Designing a minibinder against ribosomal protein L27

A lone tryptophan, the only one in the target sequence, sits on a helix beside a patch of strands and lysine-rich loops. That patch is our binding site on the 60S ribosomal protein L27 from Nematocida, and the binder is a helical miniprotein of 84 residues.

Target sequence: MLFDKETVVILSKGKYAGCKGVIVEEIKKGDKFEYVTIVGLAKAPVPVTENMTDRQKKRRESVKCFVKKMNIRHLMSTKYKMENVFDKMQIVDTTDMSEKVCLVKEAEKLFKAAYANNPAHWVFKKQVV

Starting binder: HDEEEFEKYLKKLAELGPFKKEVERFEELVITPDNYEAYYMFVEEIESIEKKFSKSGDPNKEKRKNKAIKRVFKAYIAYLEANQ

Co-folded model of the target and the binder:
């Protein structure tokens, strides 16, 4: 399956076009539409140096995420996987704004921890264009 | 052939908008027939953006259009790099 759980994808449409994300809920069996849930990086963390101020370091290490249910036609799959990062995250109904805020904050914590464990992962690689 | 038509389309984008660097990078990566579907999807997405902004009365429409097109370039360049 090109859009299996834990697959790294690229968004091809919308506000977040060009951003990378990870599939956390794959297509449900029997669904009429091929939708998946992704956790995406709106802002990926950036390496810091010793010479930076504490404010500069905090800004560069910050992570901004989004959680969206998207049609797979607006996603492009990659060969990369990000395993065992979001496996315990509970996907709740994202139409409730308070639940969505909590879900996004949990996703940011998990992405930040994943970066600390493997900063060289492709999902964190800055695209030079 | 569709490849010739696509190359003309990219040259048009490089000449008419602020996308020279993006086109150059895209052309370095687009080298195999296995990527044909990505070409068609890329063109469809750019044309959809152009159609959307052609109807806009927003005085900033050109700037917004170009920003949206650059996002699409970024997406497809990343896709091609991932599949090299």
């Amino acid at each position: 399956m090109l859009f299996d759980k834990e697959t790294v994808v690229i968004l091809s449409k919308g506000k977040y076009a060009g951003c990378k994300g990870v599939i956390v809920e794959e297509i449900k069996k029997g669904d009429k539409f091929e939708y998946v849930t992704i956790v995406g990086l709106a802002k990926a963390p950036v390496p810091v140096t010793e010479n930076m101020t504490d404010r500069q370091k905090k800004r560069r290490e910050s992570v901004k995420c989004f959680v969206k249910k998207m049609n797979i036609r607006h996603l492009m799959s990659t060969k990369y996987k990000m395993e065992n990062v979001f496996d315990k995250m509970q996907i709740v109904d994202t139409t409730d704004m308070s639940e969505k805020v909590c879900l996004v904050k949990e996703a940011e914590k998990l992405f930040k921890a994943a970066y600390a464990n493997n900063p060289a992962h492709w999902v964190f690689k800055k695209q030079v264009v | 052939h569709d490849e010739e038509e696509f190359e003309k389309y990219l040259k048009k984008l490089a000449e008419l908008g602020p996308f020279k660097k993006e086109v150059e990078r895209f052309e370095e990566l687009v080298i195999t027939p296995d990527n044909y579907e990505a070409y068609y999807m890329f063109v469809e997405e750019i044309e959809s953006i152009e159609k959307k902004f052609s109807k806009s009365g927003d005085p900033n429409k050109e700037k917004r259009k170009n920003k949206a097109i650059k996002r699409v370039f970024k997406a497809y360049i990343a896709y091609l790099e991932a599949n090299q």

Every structure here is computed, and every effect on binding is a prediction rather than a measurement.

At the start, the binder's fourth helix supplies most of the interface, reaching from the target's Ser12 and Ala17 to its Met76, Trp122 and terminal Val129. Helices 2 and 3 touch the edges. Each variant is made from the best design so far, and substitutions always refer to the binder.

The first variant pairs Met41Arg with Glu45Arg in helix 3. Met41 only grazes the target's Arg73, while Glu45 rests against its Lys13. Of the two designs, the original is the better predicted binder by far. The variant has no reliable binding pose, perhaps because it adds two positive side chains opposite an already positive surface.

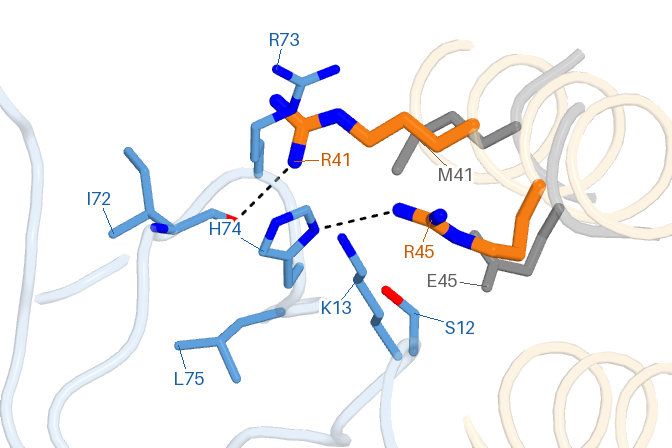
Glu45Arg and Met41Arg near the target's Lys13 and Arg73, with old side chains in gray, new ones in orange and target residues in blue. Dashes in these pictures mark polar contacts in a single prediction; the description keeps to bonds found in a majority of the models.

Next come Glu22Pro, in helix 2, and Ala82Thr, near the end of helix 4. Glu22 touches the target's Val129, and Ala82 its Thr78, Tyr80 and Trp122. The variant shows a large loss in predicted affinity, and the model cannot place it confidently. Proline lacks the backbone hydrogen that a helix relies on, making it the likelier culprit.

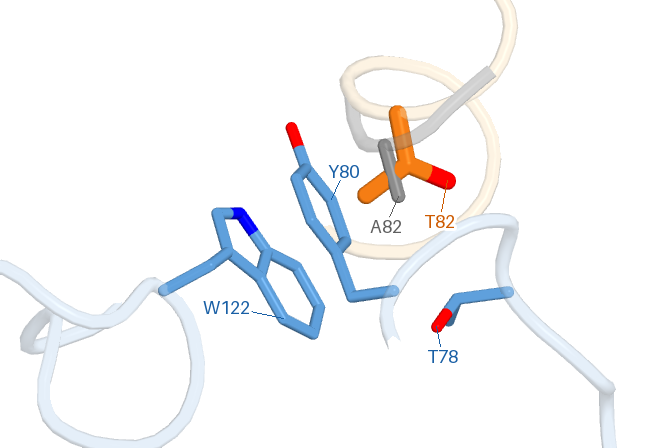
Ala82Thr beside the target's Thr78, Tyr80 and Trp122.

Another variant combines Glu45Arg, opposite the target's Lys13, with Ala78Met, where the helix 4 alanine hardly reaches the target's Ile10, Trp122 and Gln127. As far as predicted binding goes, the pair is about neutral. Met78 now packs against those residues and the target's Lys20, and the binder's Arg25 meets Val129, but Arg45 puts a like charge near Lys13. Better packing and repulsion may cancel out.

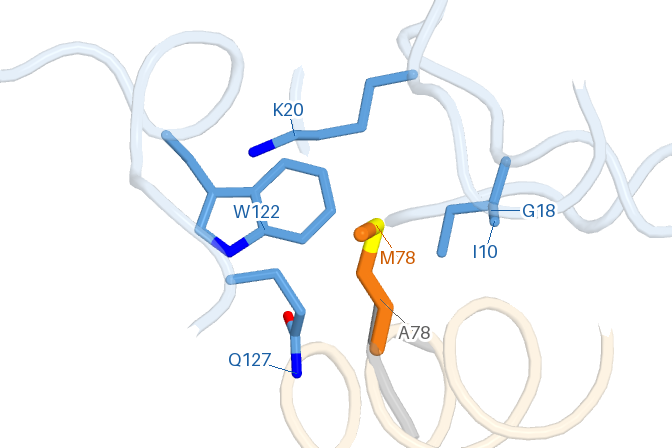
Ala78Met among the target's Ile10, Lys20, Trp122 and Gln127.

Val72Ala and Lys74Leu both fall in helix 4, where Val72 brushes the target's Ser12 and Lys74 lies against its Gly18. With these introduced, predicted affinity falls sharply. Ala72 makes no lasting contact, and Leu74 touches the target's Gln127 instead of Gly18. A shorter, branched side chain may fit poorly over the glycine, though either substitution could be responsible.

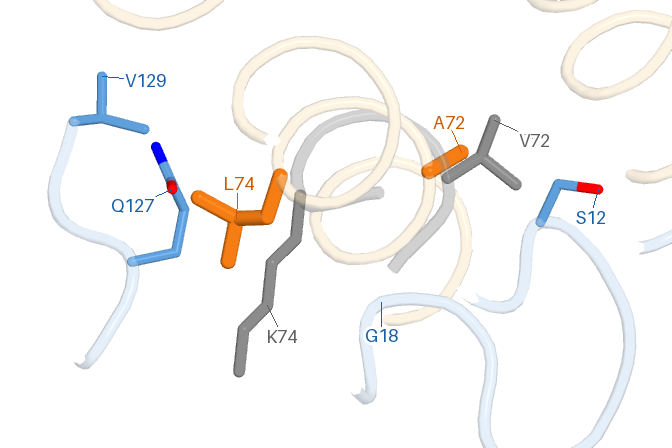
Lys74Leu and Val72Ala with the target's Ser12, Gly18 and Gln127.

Ser48Glu changes a helix 3 residue with no steady target contact, and its partner Tyr76Phe changes a helix 4 ring lying on the target's Ser12 and Met76. The better predicted binder of the two is the starting design. Glu48 forms a salt bridge to the target's Lys13, but Phe76 keeps only Met76. The tyrosine hydroxyl may be worth more than an exposed ion pair.

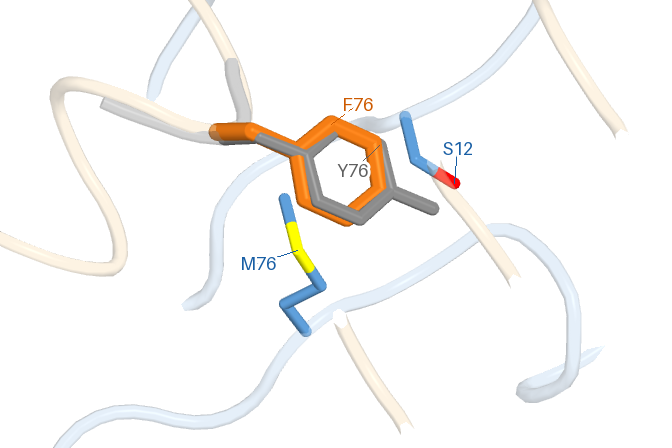
Tyr76Phe next to the target's Ser12 and Met76.

Glu45Phe, Lys74Tyr and Glu81Met replace residues that touch the target's Lys13, touch its Gly18 and skim its Gln127, respectively. The computed result is a large loss in affinity, with no dependable pose. Swapping three charged side chains for more hydrophobic ones probably suits these largely polar surroundings poorly.

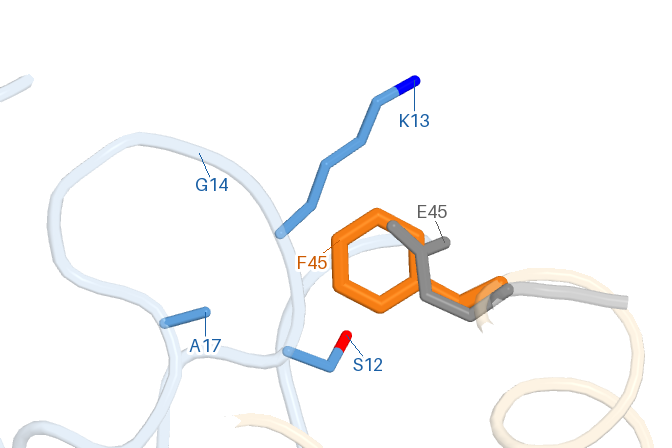
Glu45Phe by the target's Ser12, Lys13, Gly14 and Ala17.

Glu45Asp and Lys74Asp put aspartate at the positions facing the target's Lys13 and Gly18. For predicted binding, the pair is strongly detrimental, and no convincing complex emerges. Aspartate is short and a weak helix former, so both reach and helix stability could suffer.

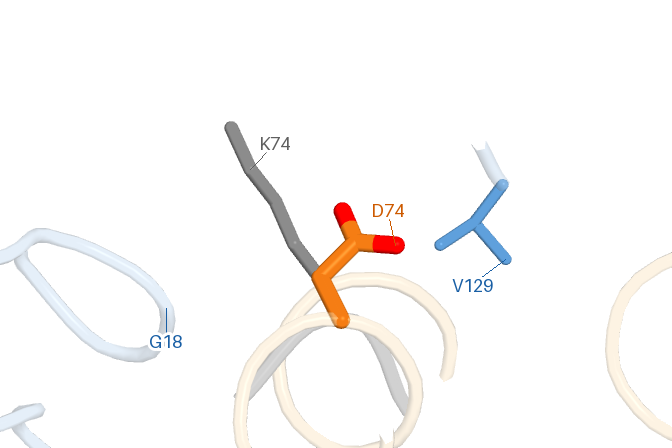
Lys74Asp near the target's Gly18 and Val129.

The next variant carries Glu45Asn, Ile77Gly and Ala82Ile. The original residues touch the target's Lys13, its Val129 and the patch around its Trp122, in that order. Modelled affinity drops steeply, and the pose becomes uncertain. Asparagine gives up a charge, glycine removes packing and loosens the helix, and isoleucine may crowd its neighbors. Their separate effects are unknown.

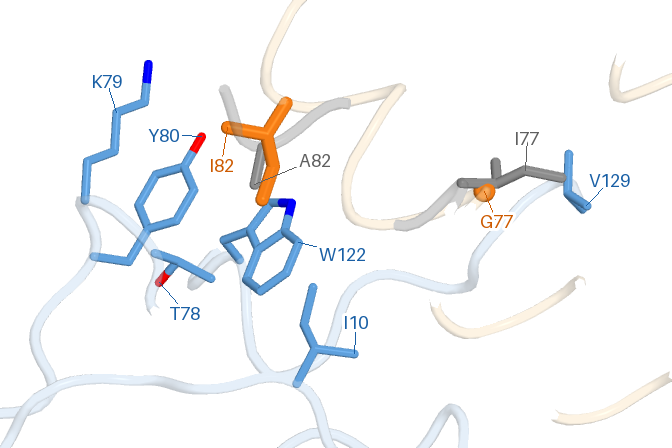
Ala82Ile and Ile77Gly with the target's Tyr80, Trp122 and Val129.

Now Val72Thr joins Ala82Thr. Val72 is the residue brushing the target's Ser12, and Ala82 sits against its Thr78, Tyr80 and Trp122. This time the better predicted binder is the variant, which becomes the best design so far. Thr72 still only brushes Ser12, and Thr82 keeps the two aromatic rings. Elsewhere, the binder's Glu45 gains a salt bridge to Lys13, while its Arg25 and Arg71 meet the target's Val129 and Lys15. A small shift in seating may explain the gain. Threonine is evidently tolerated at 82, which adds to the suspicion of the earlier proline.

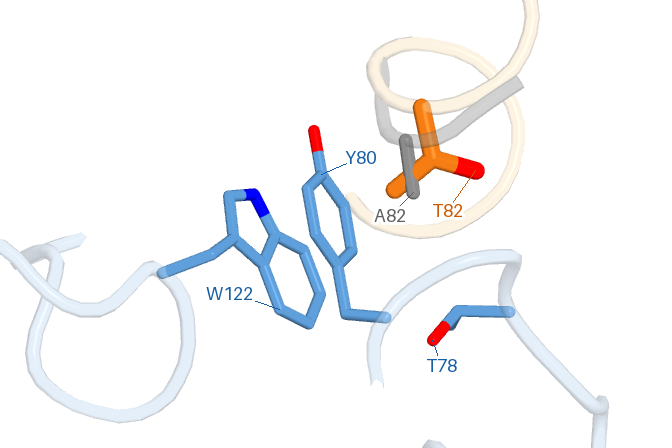
Ala82Thr with the target's Thr78, Tyr80 and Trp122.

With both threonines carried forward, Tyr76Gln replaces the ring on the target's Ser12 and Met76, and Ala78Phe replaces the alanine just short of its Ile10, Trp122 and Gln127. Predicted affinity suffers a large loss, and the binder finds no settled position. Glutamine may miss the ring's broad contact, and rigid phenylalanine may not fit where flexible methionine does.

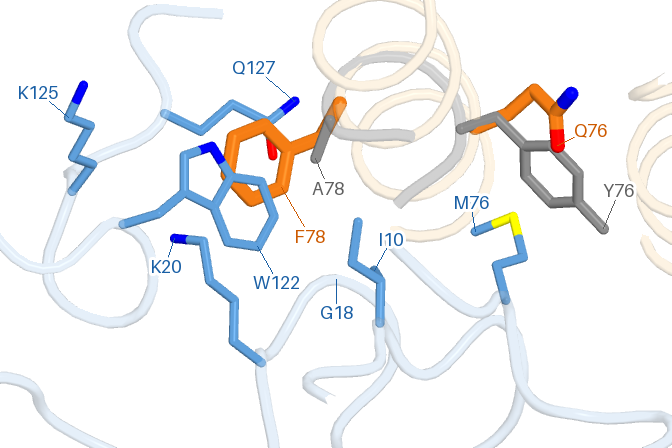
Ala78Phe and Tyr76Gln among the target's Ile10, Met76, Trp122 and Gln127.

Met41Arg and Ala78Met now appear together, each replacing a marginal contact, the first with the target's Arg73 and the second with its Ile10, Trp122 and Gln127. The combination is beneficial to predicted binding, and both are kept. Arg41 hydrogen bonds to the backbone of the target's Arg73 and Leu75, and Met78 packs against Ile10, Lys20, Trp122 and Gln127, although the binder's Lys74 loses a backbone hydrogen bond to Gln127. Arginine can donate to backbone carbonyls, and methionine appears to fill empty space. Both were previously paired with Glu45Arg, which suggests that this charge reversal held them back.

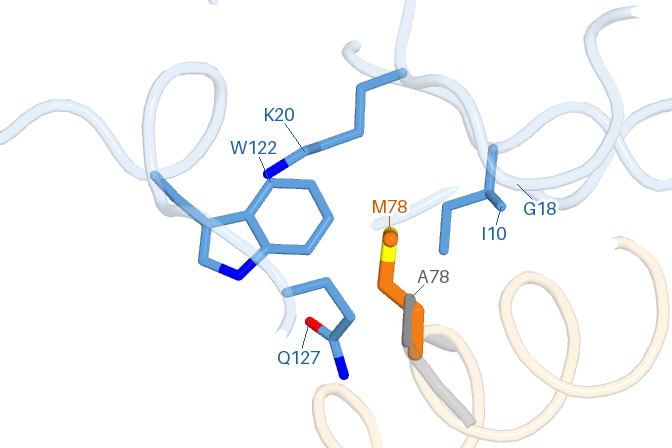
Ala78Met with the target's Ile10, Lys20, Trp122 and Gln127.

Glu22Gln and Glu24Lys in helix 2 arrive with Lys67Glu in helix 4. Of the old residues, only Glu22 touches the target, at Val129. With these introduced, predicted affinity rises, giving a new best design so far. None of the new side chains holds a contact, though the binder's Lys21 now reaches Val129. The contacts do not really explain this gain.

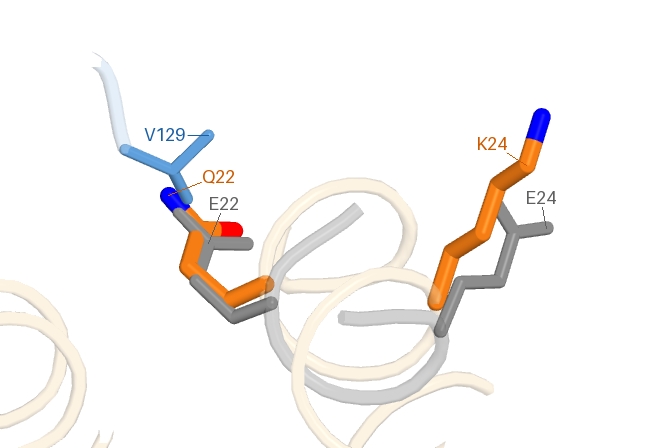
Glu22Gln and Glu24Lys shown with the target's Val129.

From that design, Arg25Gln changes a residue resting on the target's Val129, and Glu81Arg changes one that now hydrogen bonds to its Gln127. The best design so far remains the better predicted binder. Arg81 bonds to the backbone of the target's Val128 instead, and Gln25 only skims Val128 and Val129. The binder's Lys21 also loses Val129, and its Thr82 loses Trp122, so the new bond seems not to repay the lost packing.

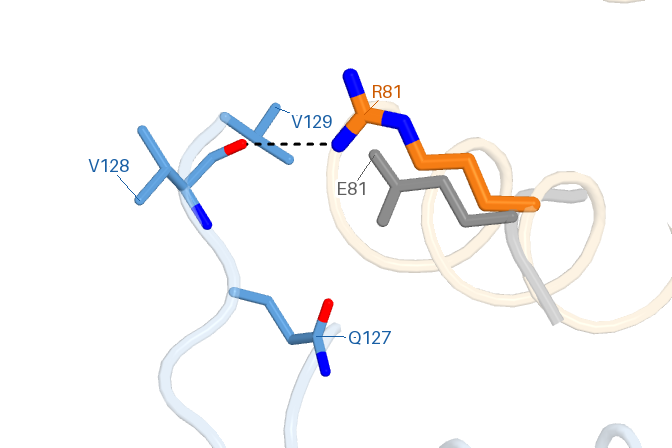
Glu81Arg beside the target's Gln127, Val128 and Val129.

Tyr79Arg and Glu81Val alter helix 4 residues that pack against the target's Met76 and hydrogen bond to its Gln127, respectively. The prediction is a large loss in affinity, without a trustworthy pose. Arginine is probably a poor stand-in for a ring against methionine, and valine's side chain cannot hydrogen bond.

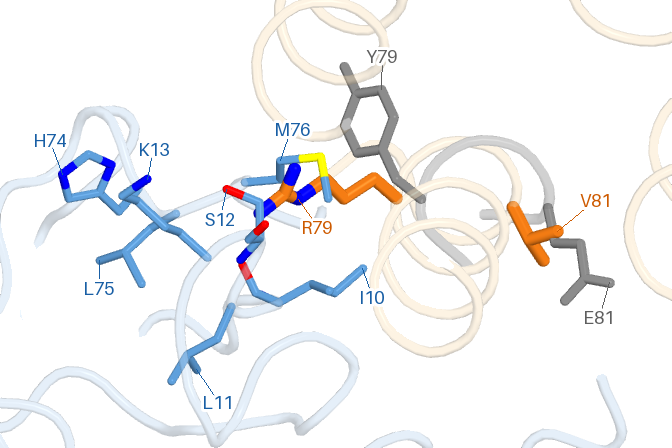
Tyr79Arg and Glu81Val, with the variant laid onto the earlier design's pose, near the target's Ile10, Ser12 and Met76.

Arg41His replaces the residue bonded to the backbone of the target's Arg73, and Ile77Leu replaces one pressed against its Val129. For modelled binding, these are highly detrimental. His41 makes no steady contact, and Leu77 hardly reaches Val129. The binder's Lys21 and Lys74 also lose their packing on Val129 and Gln127, respectively. Histidine is probably too short, and leucine may have the wrong shape despite matching isoleucine in size.

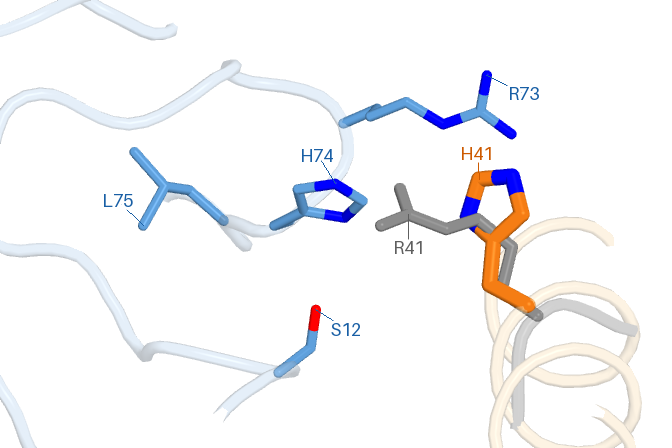
Arg41His near the target's Arg73, His74 and Leu75.

Lys74Gln and Tyr79Asn change a lysine that now spans the target's Gly18, Gln127 and Val129, and the tyrosine on its Met76. Predicted affinity falls a long way, and no pose is credible. Both replacements are smaller amides, likely unable to cover the same surface.

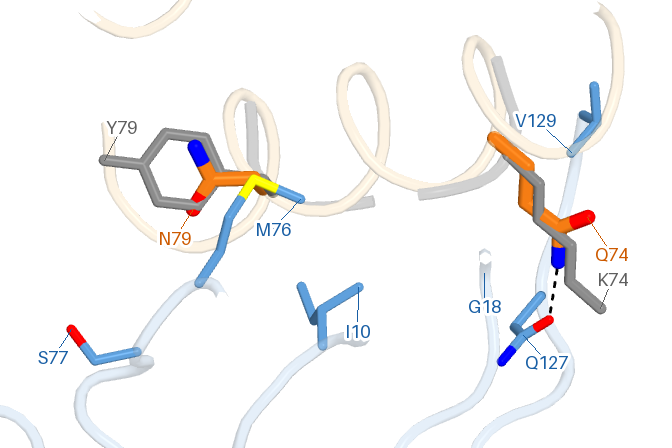
Lys74Gln and Tyr79Asn with the target's Gly18, Met76, Gln127 and Val129.

The best design overall therefore carries Glu22Gln, Glu24Lys, Met41Arg, Lys67Glu, Val72Thr, Ala78Met and Ala82Thr. It is predicted to bind far better than the start, with a confidently modelled interface.

Final binder: HDEEEFEKYLKKLAELGPFKKQVKRFEELVITPDNYEAYYRFVEEIESIEKKFSKSGDPNKEKRKNEAIKRTFKAYIMYLETNQ

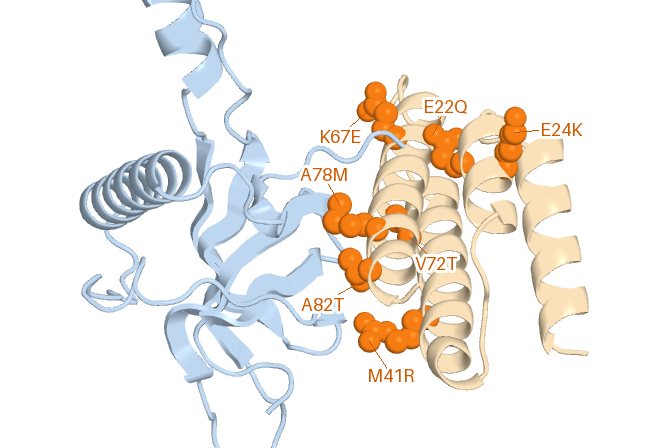
The whole final complex, with the target in pale blue, the binder in pale orange and side chains that differ from the start as orange spheres.

So what does this target want? Because substitutions came in groups, each preference is an inference, but the predictions favor an interface carried by helix 4. They favor a flexible, hydrophobic methionine at binder position 78, among the target's Ile10, Lys20, Trp122 and Gln127, and a compact threonine at 82, against its Tyr80 and Trp122. Tyrosines at 76 and 79 cover the target's Met76, while Ile77 and the long side chains of the binder's Lys21, Arg25 and Lys74 gather around the target's Val129.

At the polar edges, the predictions favor glutamate at 45 for the target's Lys13, glutamate at 81 for its Gln127, and arginine at 41 for the backbone of its Arg73. They weigh against putting positive charge opposite Lys13, replacing either tyrosine or Lys74, and placing proline or glycine within the contacting helices.